User: How does a nanobody grip a surface where charged and polar side chains on β-strands lie beside helices and greasy patches? The target is a bacterial DUF2889 domain-containing protein.

Target sequence: MVTFQRTQVVGAEFLDEHTIRFNGIQEDHIYGMEISMKVRIDDGTILQIQGHMKRYTNFVCPQAISVLPKAVGLSLREAEWDKQVMREIGRKGCEHLAEIIIECGRCLDSAILSRDLARALKENPDLRQEEFLNSRKR

Starting nanobody: QVQLQESGGGLVQAGGSLRLSCAASGSTVSDYTVGWYRQAPGKQRELVAVIQGEKTVYADSVKGRFTISRDNAKNTVYLQMDSLRPEDTAVYYCNADLWYDPRADYWGQGTQVTVSS

The predicted pose of the binder on its target:
Amino acid sequence: MVTFQRTQVVGAEFLDEHTIRFNGIQEDHIYGMEISMKVRIDDGTILQIQGHMKRYTNFVCPQAISVLPKAVGLSLREAEWDKQVMREIGRKGCEHLAEIIIECGRCLDSAILSRDLARALKENPDLRQEEFLNSRKR
Amino acid sequence: QVQLQESGGGLVQAGGSLRLSCAASGSTVSDYTVGWYRQAPGKQRELVAVIQGEKTVYADSVKGRFTISRDNAKNTVYLQMDSLRPEDTAVYYCNADLWYDPRADYWGQGTQVTVSS
Repeated sequence: MVTFQRTQVVGAEFLDEHTIRFNGIQEDHIYGMEISMKVRIDDGTILQIQGHMKRYTNFVCPQAISVLPKAVGLSLREAEWDKQVMREIGRKGCEHLAEIIIECGRCLDSAILSRDLARALKENPDLRQEEFLNSRKR
Repeated sequence: QVQLQESGGGLVQAGGSLRLSCAASGSTVSDYTVGWYRQAPGKQRELVAVIQGEKTVYADSVKGRFTISRDNAKNTVYLQMDSLRPEDTAVYYCNADLWYDPRADYWGQGTQVTVSS
């Protein structure tokens, strides 16, 4: 009998008004990998990126960590940024690391929205979430 | 354990130049992402420049005027600051992050840069 579970977790921490740090984890029965990356909020530029492979099946996988700097300078707001991550990090290194980066990047706008909502609620505790979301440019 | 020692700050006239140094001891910083940050009085700390591998990124306010570089033989990262302006006045901090240890986020003590008009 084969049992398989995979978990992806993305955490976000605002370092200052202009910088967010993502911590991304992918864990399953075969692989255990994580990344940490700092992103400039205004334009989505990856400023710094770090990775760690806890469990892997290929001795060349640890060498994939050395590919991570190729993501520095890439903007998570550019068209097809996720394809560029998969090409530069996934295909030239490790697809699991690229998948984690991509999931972090997909969370950027939601993380910013969540922070802005929390601030708005602190300023006006009677604010309704629906009113806040409708007032944004969506 | 990594210790970061900043140097090169001081007083300079607008339009002048300074070179900041961030010397590392205790470990090789070539494995680290190294950045320069600054904090002016009453303001939040902001990113100035970062270097990781061969890649560099700059804040828009300093792009074209500041250059970050690394000398692996000296285990030192530099910030060359040209065409300085009064708004560049701040305490400048060196930061180093290690890719496999989230607790390996090290900061220098800071060095003051003051640009007079």

Advisor: It has to replace the water around polar groups with suitable partners while fitting the nonpolar surface. All structures and mutation effects here come from computer prediction, not measurement. Mutations are always in the binder, and numbering runs sequentially along each chain rather than following an antibody scheme.

User: Gln52 in CDR2 hydrogen-bonds to the backbone of target Ile49 and rests against that residue, Pro69 and Val72. Should I expect p.Gln52Leu to bind better or worse than the start?

Advisor: Worse; predicted binding drops, and the model cannot place the binder reliably. Leucine suits greasy neighbors but cannot supply that hydrogen bond, which may be the cost.

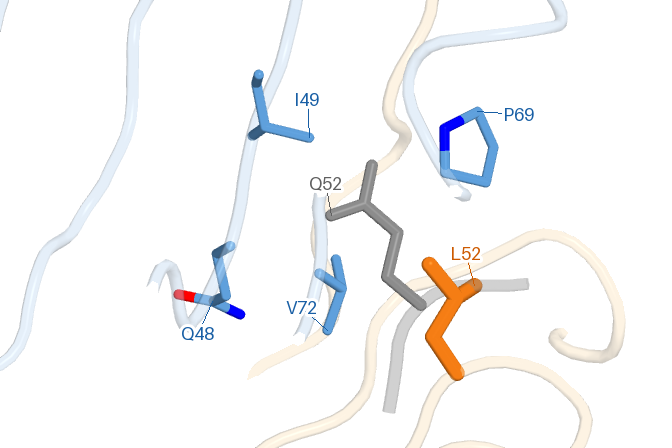
The p.Gln52Leu site beside target Ile49, Pro69 and Val72, with the old side chain gray, the new one orange and target residues blue. Only one of the repeated predictions is pictured each time, with dashes for its possible hydrogen bonds; some don't hold up in repeat predictions, and the text doesn't count them.

User: Val57 in CDR2 lies against target Thr45 and Leu47, and the backbone of CDR3's Leu98 hydrogen-bonds to target Gln50. Does p.Val57Ile with p.Leu98Phe enhance binding?

Advisor: No, predicted binding is reduced, with no dependable docking. Both side chains grow, so crowding is plausible, but neither can be blamed individually.

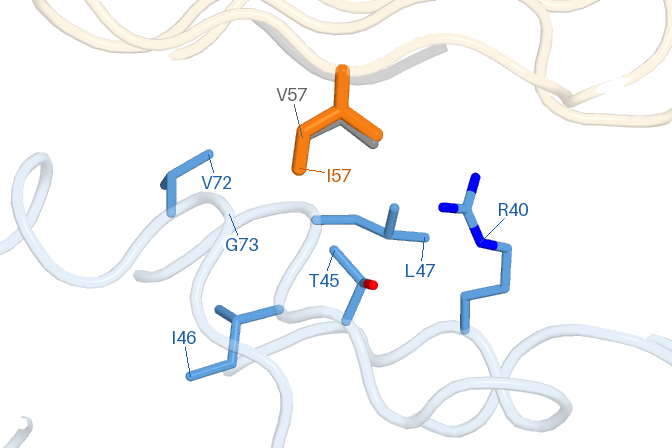
The p.Val57Ile site near target Thr45 and Leu47.

User: CDR2's Lys55 leans on target Lys70 and Val72. Is p.Lys55Glu tolerated alongside p.Val57Trp, at the Thr45 and Leu47 contact?

Advisor: No, predicted affinity is lost and the placement is uncertain. Glutamate could in principle pair with target Lys70, but tryptophan may be too large for valine's spot. Their effects cannot be separated.

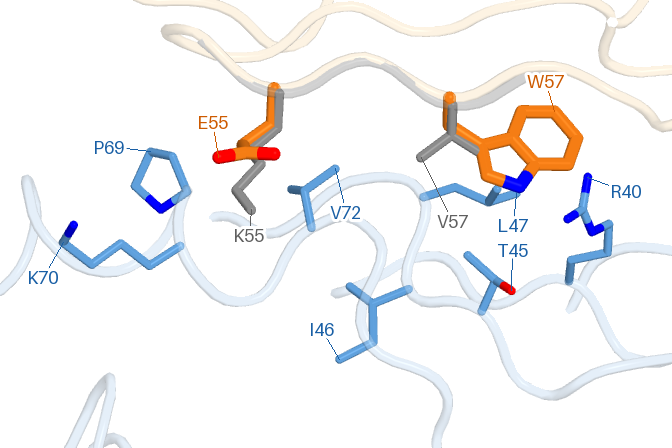
The p.Lys55Glu and p.Val57Trp variant laid onto the earlier pose, near target Thr45, Leu47, Lys70 and Val72.

User: True or false: p.Lys55Tyr, changing only that contact with target Lys70 and Val72, binds less tightly than the start.

Advisor: True, it is predicted to bind less tightly, and no trustworthy complex emerges. Lysine's flexible chain may fit this surface better than a rigid ring.

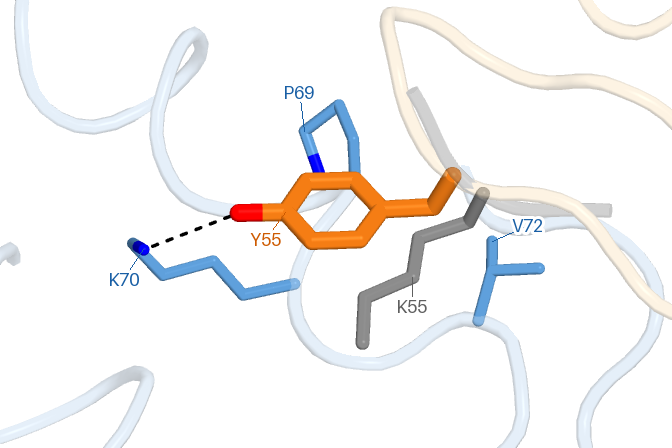
The p.Lys55Tyr site beside target Lys70 and Val72.

User: I'm considering ordering p.Leu98Gly, where leucine's contact is its backbone bond to target Gln50. Better or worse?

Advisor: Better; predicted binding improves, making this the best design so far. The backbone bond survives. Binder Asp97 gains contact with target Gln48, while binder Trp99 trades target Ile65 for Pro69. Removing leucine probably lets the loop settle differently.

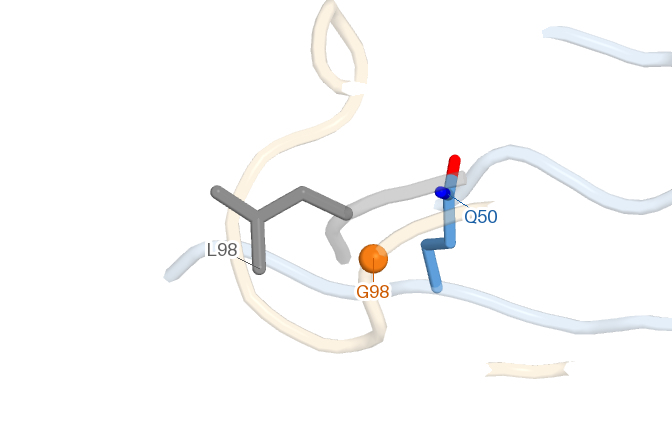
The p.Leu98Gly site beside target Gln50.

User: In CDR3, Asp97 now forms a salt bridge with target Lys38 and a hydrogen bond with Gln48, while Arg103 has no lasting contact. Does p.Asp97Glu with p.Arg103Gly enhance binding?

Advisor: Yes, predicted binding is enhanced, and both carry forward. Glu97 bridges target Arg21 as well as Lys38, and Gly103 grazes target Gln50. Longer reach and less positive charge near a basic patch could each help.

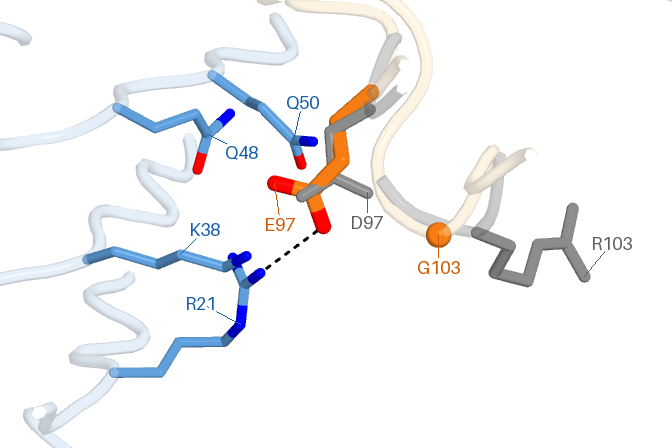
The p.Asp97Glu and p.Arg103Gly sites with target Arg21, Lys38, Gln48 and Gln50.

User: Is p.Glu97Asn tolerated, given that glutamate pairs with target Arg21 and Lys38?

Advisor: No, predicted affinity falls sharply, and the binder has no convincing placement. Asparagine is shorter and neutral, so losing both salt bridges is the likely cause.

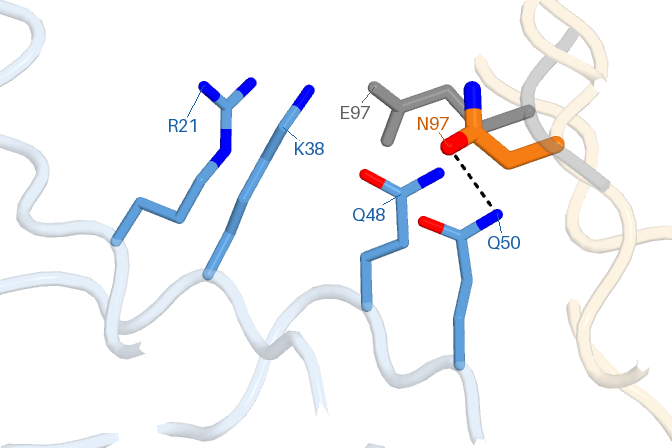
The p.Glu97Asn site near target Arg21 and Lys38.

User: Thr33 in CDR1 sits against target Gln48. True or false: p.Thr33Ser binds less tightly than the best design so far.

Advisor: False; it is predicted to bind more tightly, and serine stays. It still touches target Gln48, so the contacts do not explain the gain.

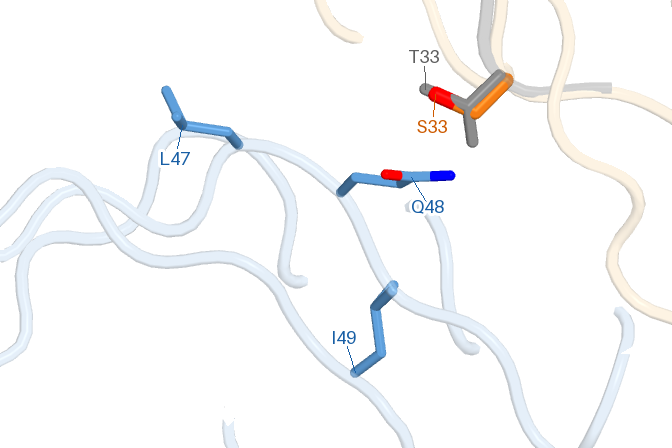
The p.Thr33Ser site beside target Gln48.

User: Val50 in CDR2 only brushes target Leu47, and Gly98 keeps its backbone bond to target Gln50. Would p.Val50Tyr with p.Gly98Ala be a better or worse order?

Advisor: Much worse; predicted binding drops steeply. Yet Tyr50 hydrogen-bonds to target Lys38 and Gln48 and meets Leu47, Ala98 retains the backbone bond, and binder Pro102 reaches target Ser36. Meanwhile binder Val57 loses target Thr45, and binder Glu97 loses target Gln48. The ring may displace its neighbors, though alanine could contribute.

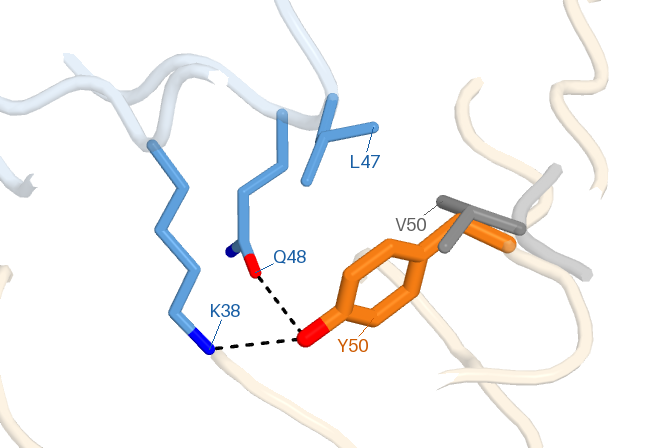
The p.Val50Tyr site with target Lys38, Leu47 and Gln48.

User: Gln52 still bonds to the target's Ile49 backbone and touches Pro69 and Val72. Does p.Gln52Trp enhance binding?

Advisor: No, predicted binding is greatly reduced, with no reliable arrangement. The bulky indole probably cannot reproduce glutamine's bonding geometry.

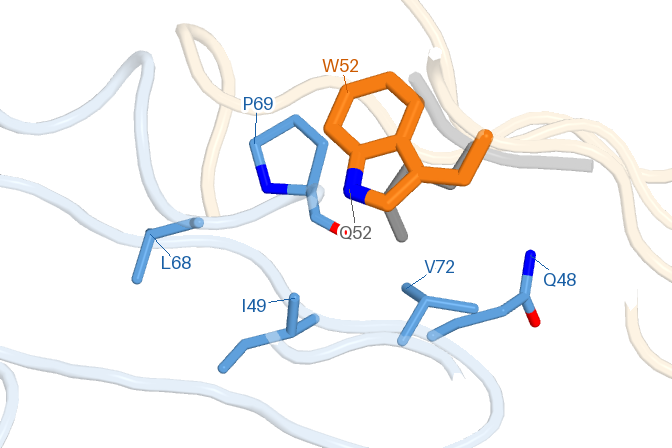
The p.Gln52Trp site near target Ile49, Pro69 and Val72.

User: Gly53 in CDR2 just skims target Pro69. Is p.Gly53Tyr tolerated without loss of affinity?

Advisor: No, predicted affinity declines, although tyrosine lies against target Ser66 and Pro69. Those contacts do not explain the loss; perhaps the turn needs glycine's backbone freedom.

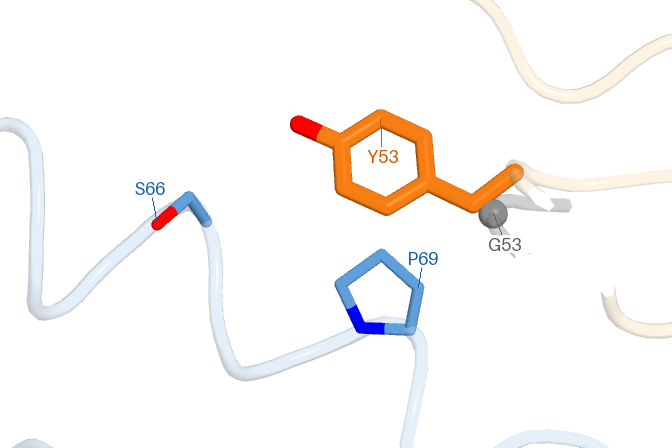
The p.Gly53Tyr site beside target Ser66 and Pro69.

User: Gln52 and Gly98 hydrogen-bond to target Ile49 and Gln50, respectively. True or false: p.Gln52Phe with p.Gly98Leu binds less tightly than the best design so far.

Advisor: True, far less tightly in the prediction, and the docking is unresolved. Phenylalanine cannot make glutamine's bond, and leucine reverses an earlier gain, so both may contribute.

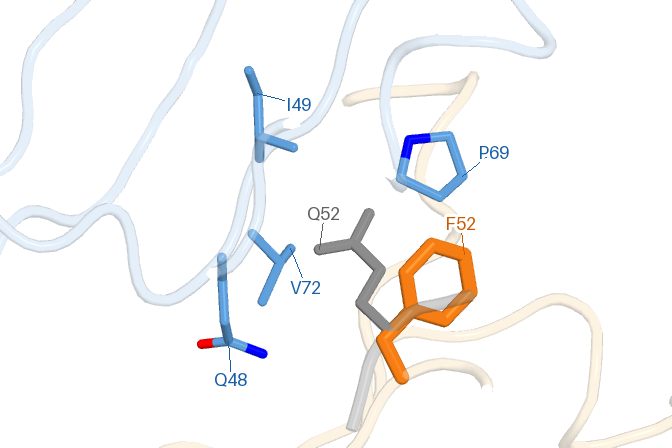
The p.Gln52Phe site near target Ile49, Pro69 and Val72.

User: At those same two hydrogen-bonding positions, does p.Gln52Ile with p.Gly98Ala bind better or worse?

Advisor: Much worse, by prediction. Ile52 touches target Pro69 and Val72 but lacks the Ile49 bond, while Ala98 keeps its own. Binder Tyr37 and Val50 gain target Gln48, and binder Gln44 meets target Asp16. However, binder Ser33 and Val57 lose target Gln48 and Thr45, respectively, suggesting a shifted fit.

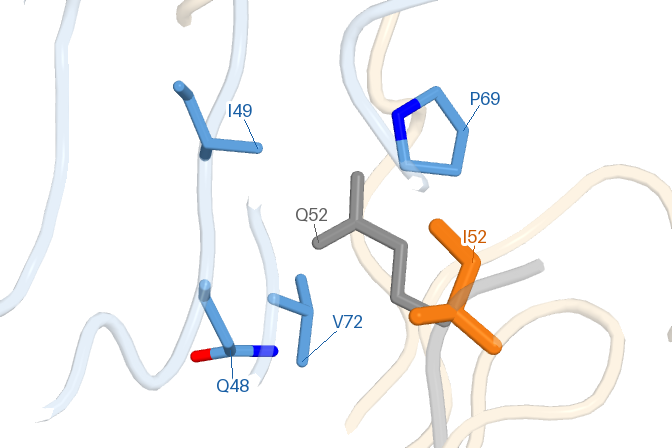
The p.Gln52Ile site, from the double mutant, near target Ile49, Pro69 and Val72.

User: Does p.Gln52Ile alone, replacing the glutamine bonded to target Ile49, enhance binding?

Advisor: No, it strongly reduces predicted binding and leaves the placement uncertain. Isoleucine is damaging without the alanine, which again points to the missing hydrogen bond.

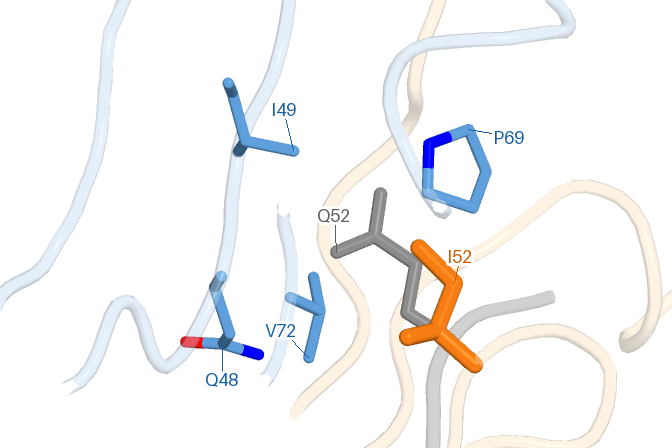
The single p.Gln52Ile mutation near target Ile49, Pro69 and Val72.

User: Gly98 bonds through its backbone to target Gln50, and Asp105 in CDR3 has no persistent contact. Is p.Gly98Pro with p.Asp105Glu tolerated?

Advisor: Yes, and predicted affinity even improves, so both are kept. Pro98 preserves the backbone bond, and Glu105 forms salt bridges with target Arg21 and Lys38. Binder Tyr37 and Asn95 now hydrogen-bond to target Gln48, which binder Val50 also touches. Glutamate's reach and proline's stiffening of the loop are both plausible reasons, but neither is isolated.

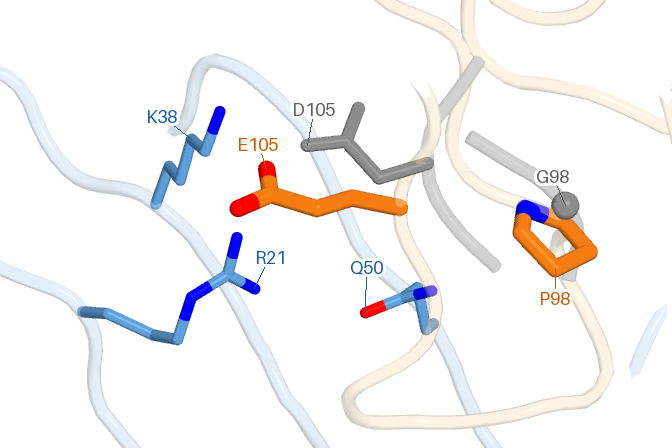
The p.Gly98Pro and p.Asp105Glu sites with target Arg21, Lys38 and Gln50.

User: Pro102 in CDR3 nestles against target Glu34, Gln50, Gly51 and His52. True or false: p.Pro102Ser binds less tightly than the best design so far.

Advisor: True, predicted binding weakens. Serine hydrogen-bonds to target Glu34 but gives up the ring's broad contact. Binder Asn95 and Gly103 lose their bonds to target Gln48 and Gln50, respectively, and binder Lys63 comes near the like-charged target Arg40. Proline probably holds the loop in shape as well.

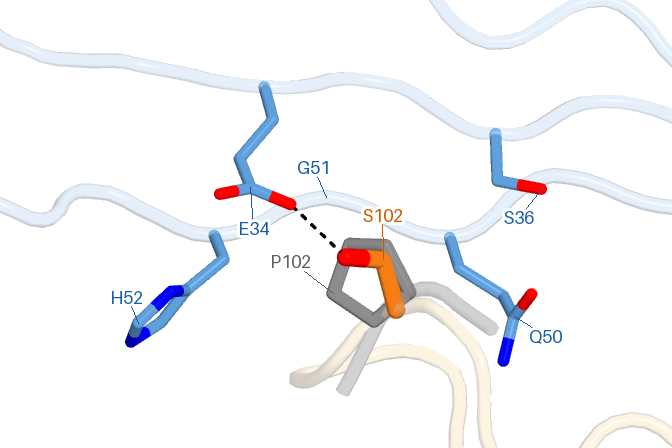
The p.Pro102Ser site with target Glu34, Gln50, Gly51 and His52.

User: Which design comes out best overall?

Advisor: The one carrying p.Thr33Ser, p.Asp97Glu, p.Leu98Pro, p.Arg103Gly and p.Asp105Glu. It is predicted to bind far better than the start, with a confidently modelled interface.

Final sequence: QVQLQESGGGLVQAGGSLRLSCAASGSTVSDYSVGWYRQAPGKQRELVAVIQGEKTVYADSVKGRFTISRDNAKNTVYLQMDSLRPEDTAVYYCNAEPWYDPGAEYWGQGTQVTVSS

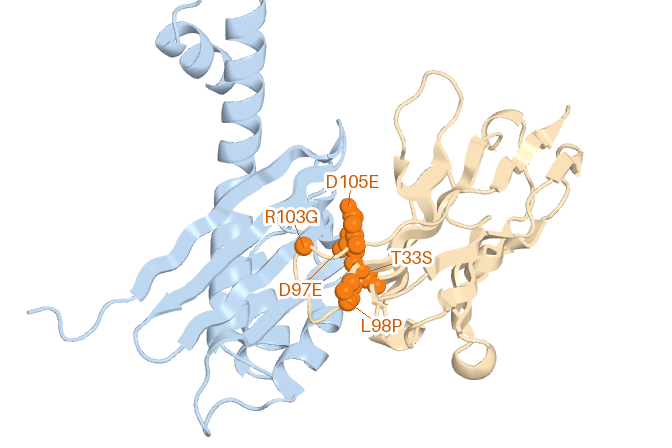
The whole final complex, with the target pale blue, the binder pale orange and side chains that differ from the start as orange spheres.

User: So what does this target want from a binder?

Advisor: The predictions favor polar partners along its strands. Binder Gln52 should keep its bond to the target's Ile49 backbone, and glutamates at binder positions 97 and 105 suit target Arg21 and Lys38. Target Gln48 bonds with binder Ser33, Tyr37 and Asn95. Target Gln50 engages the CDR3 backbone, where the favored designs have glycine or proline at 98, proline at 102 and glycine at 103.

Around these, binder Trp99 bonds backbone to backbone with target Gly51 and covers Ser66 and Pro69. Binder Leu47 and Val57 meet target Leu47, and binder Lys55 lies along target Lys70 and Val72.

The predictions argue against hydrophobic replacements at binder position 52, a short neutral residue at 97, serine at 102 and tyrosine at 53 or 55. Added bulk at 50 or 57 is also suspect, though it appears only in paired mutations. Extra contacts alone do not ensure better predicted binding.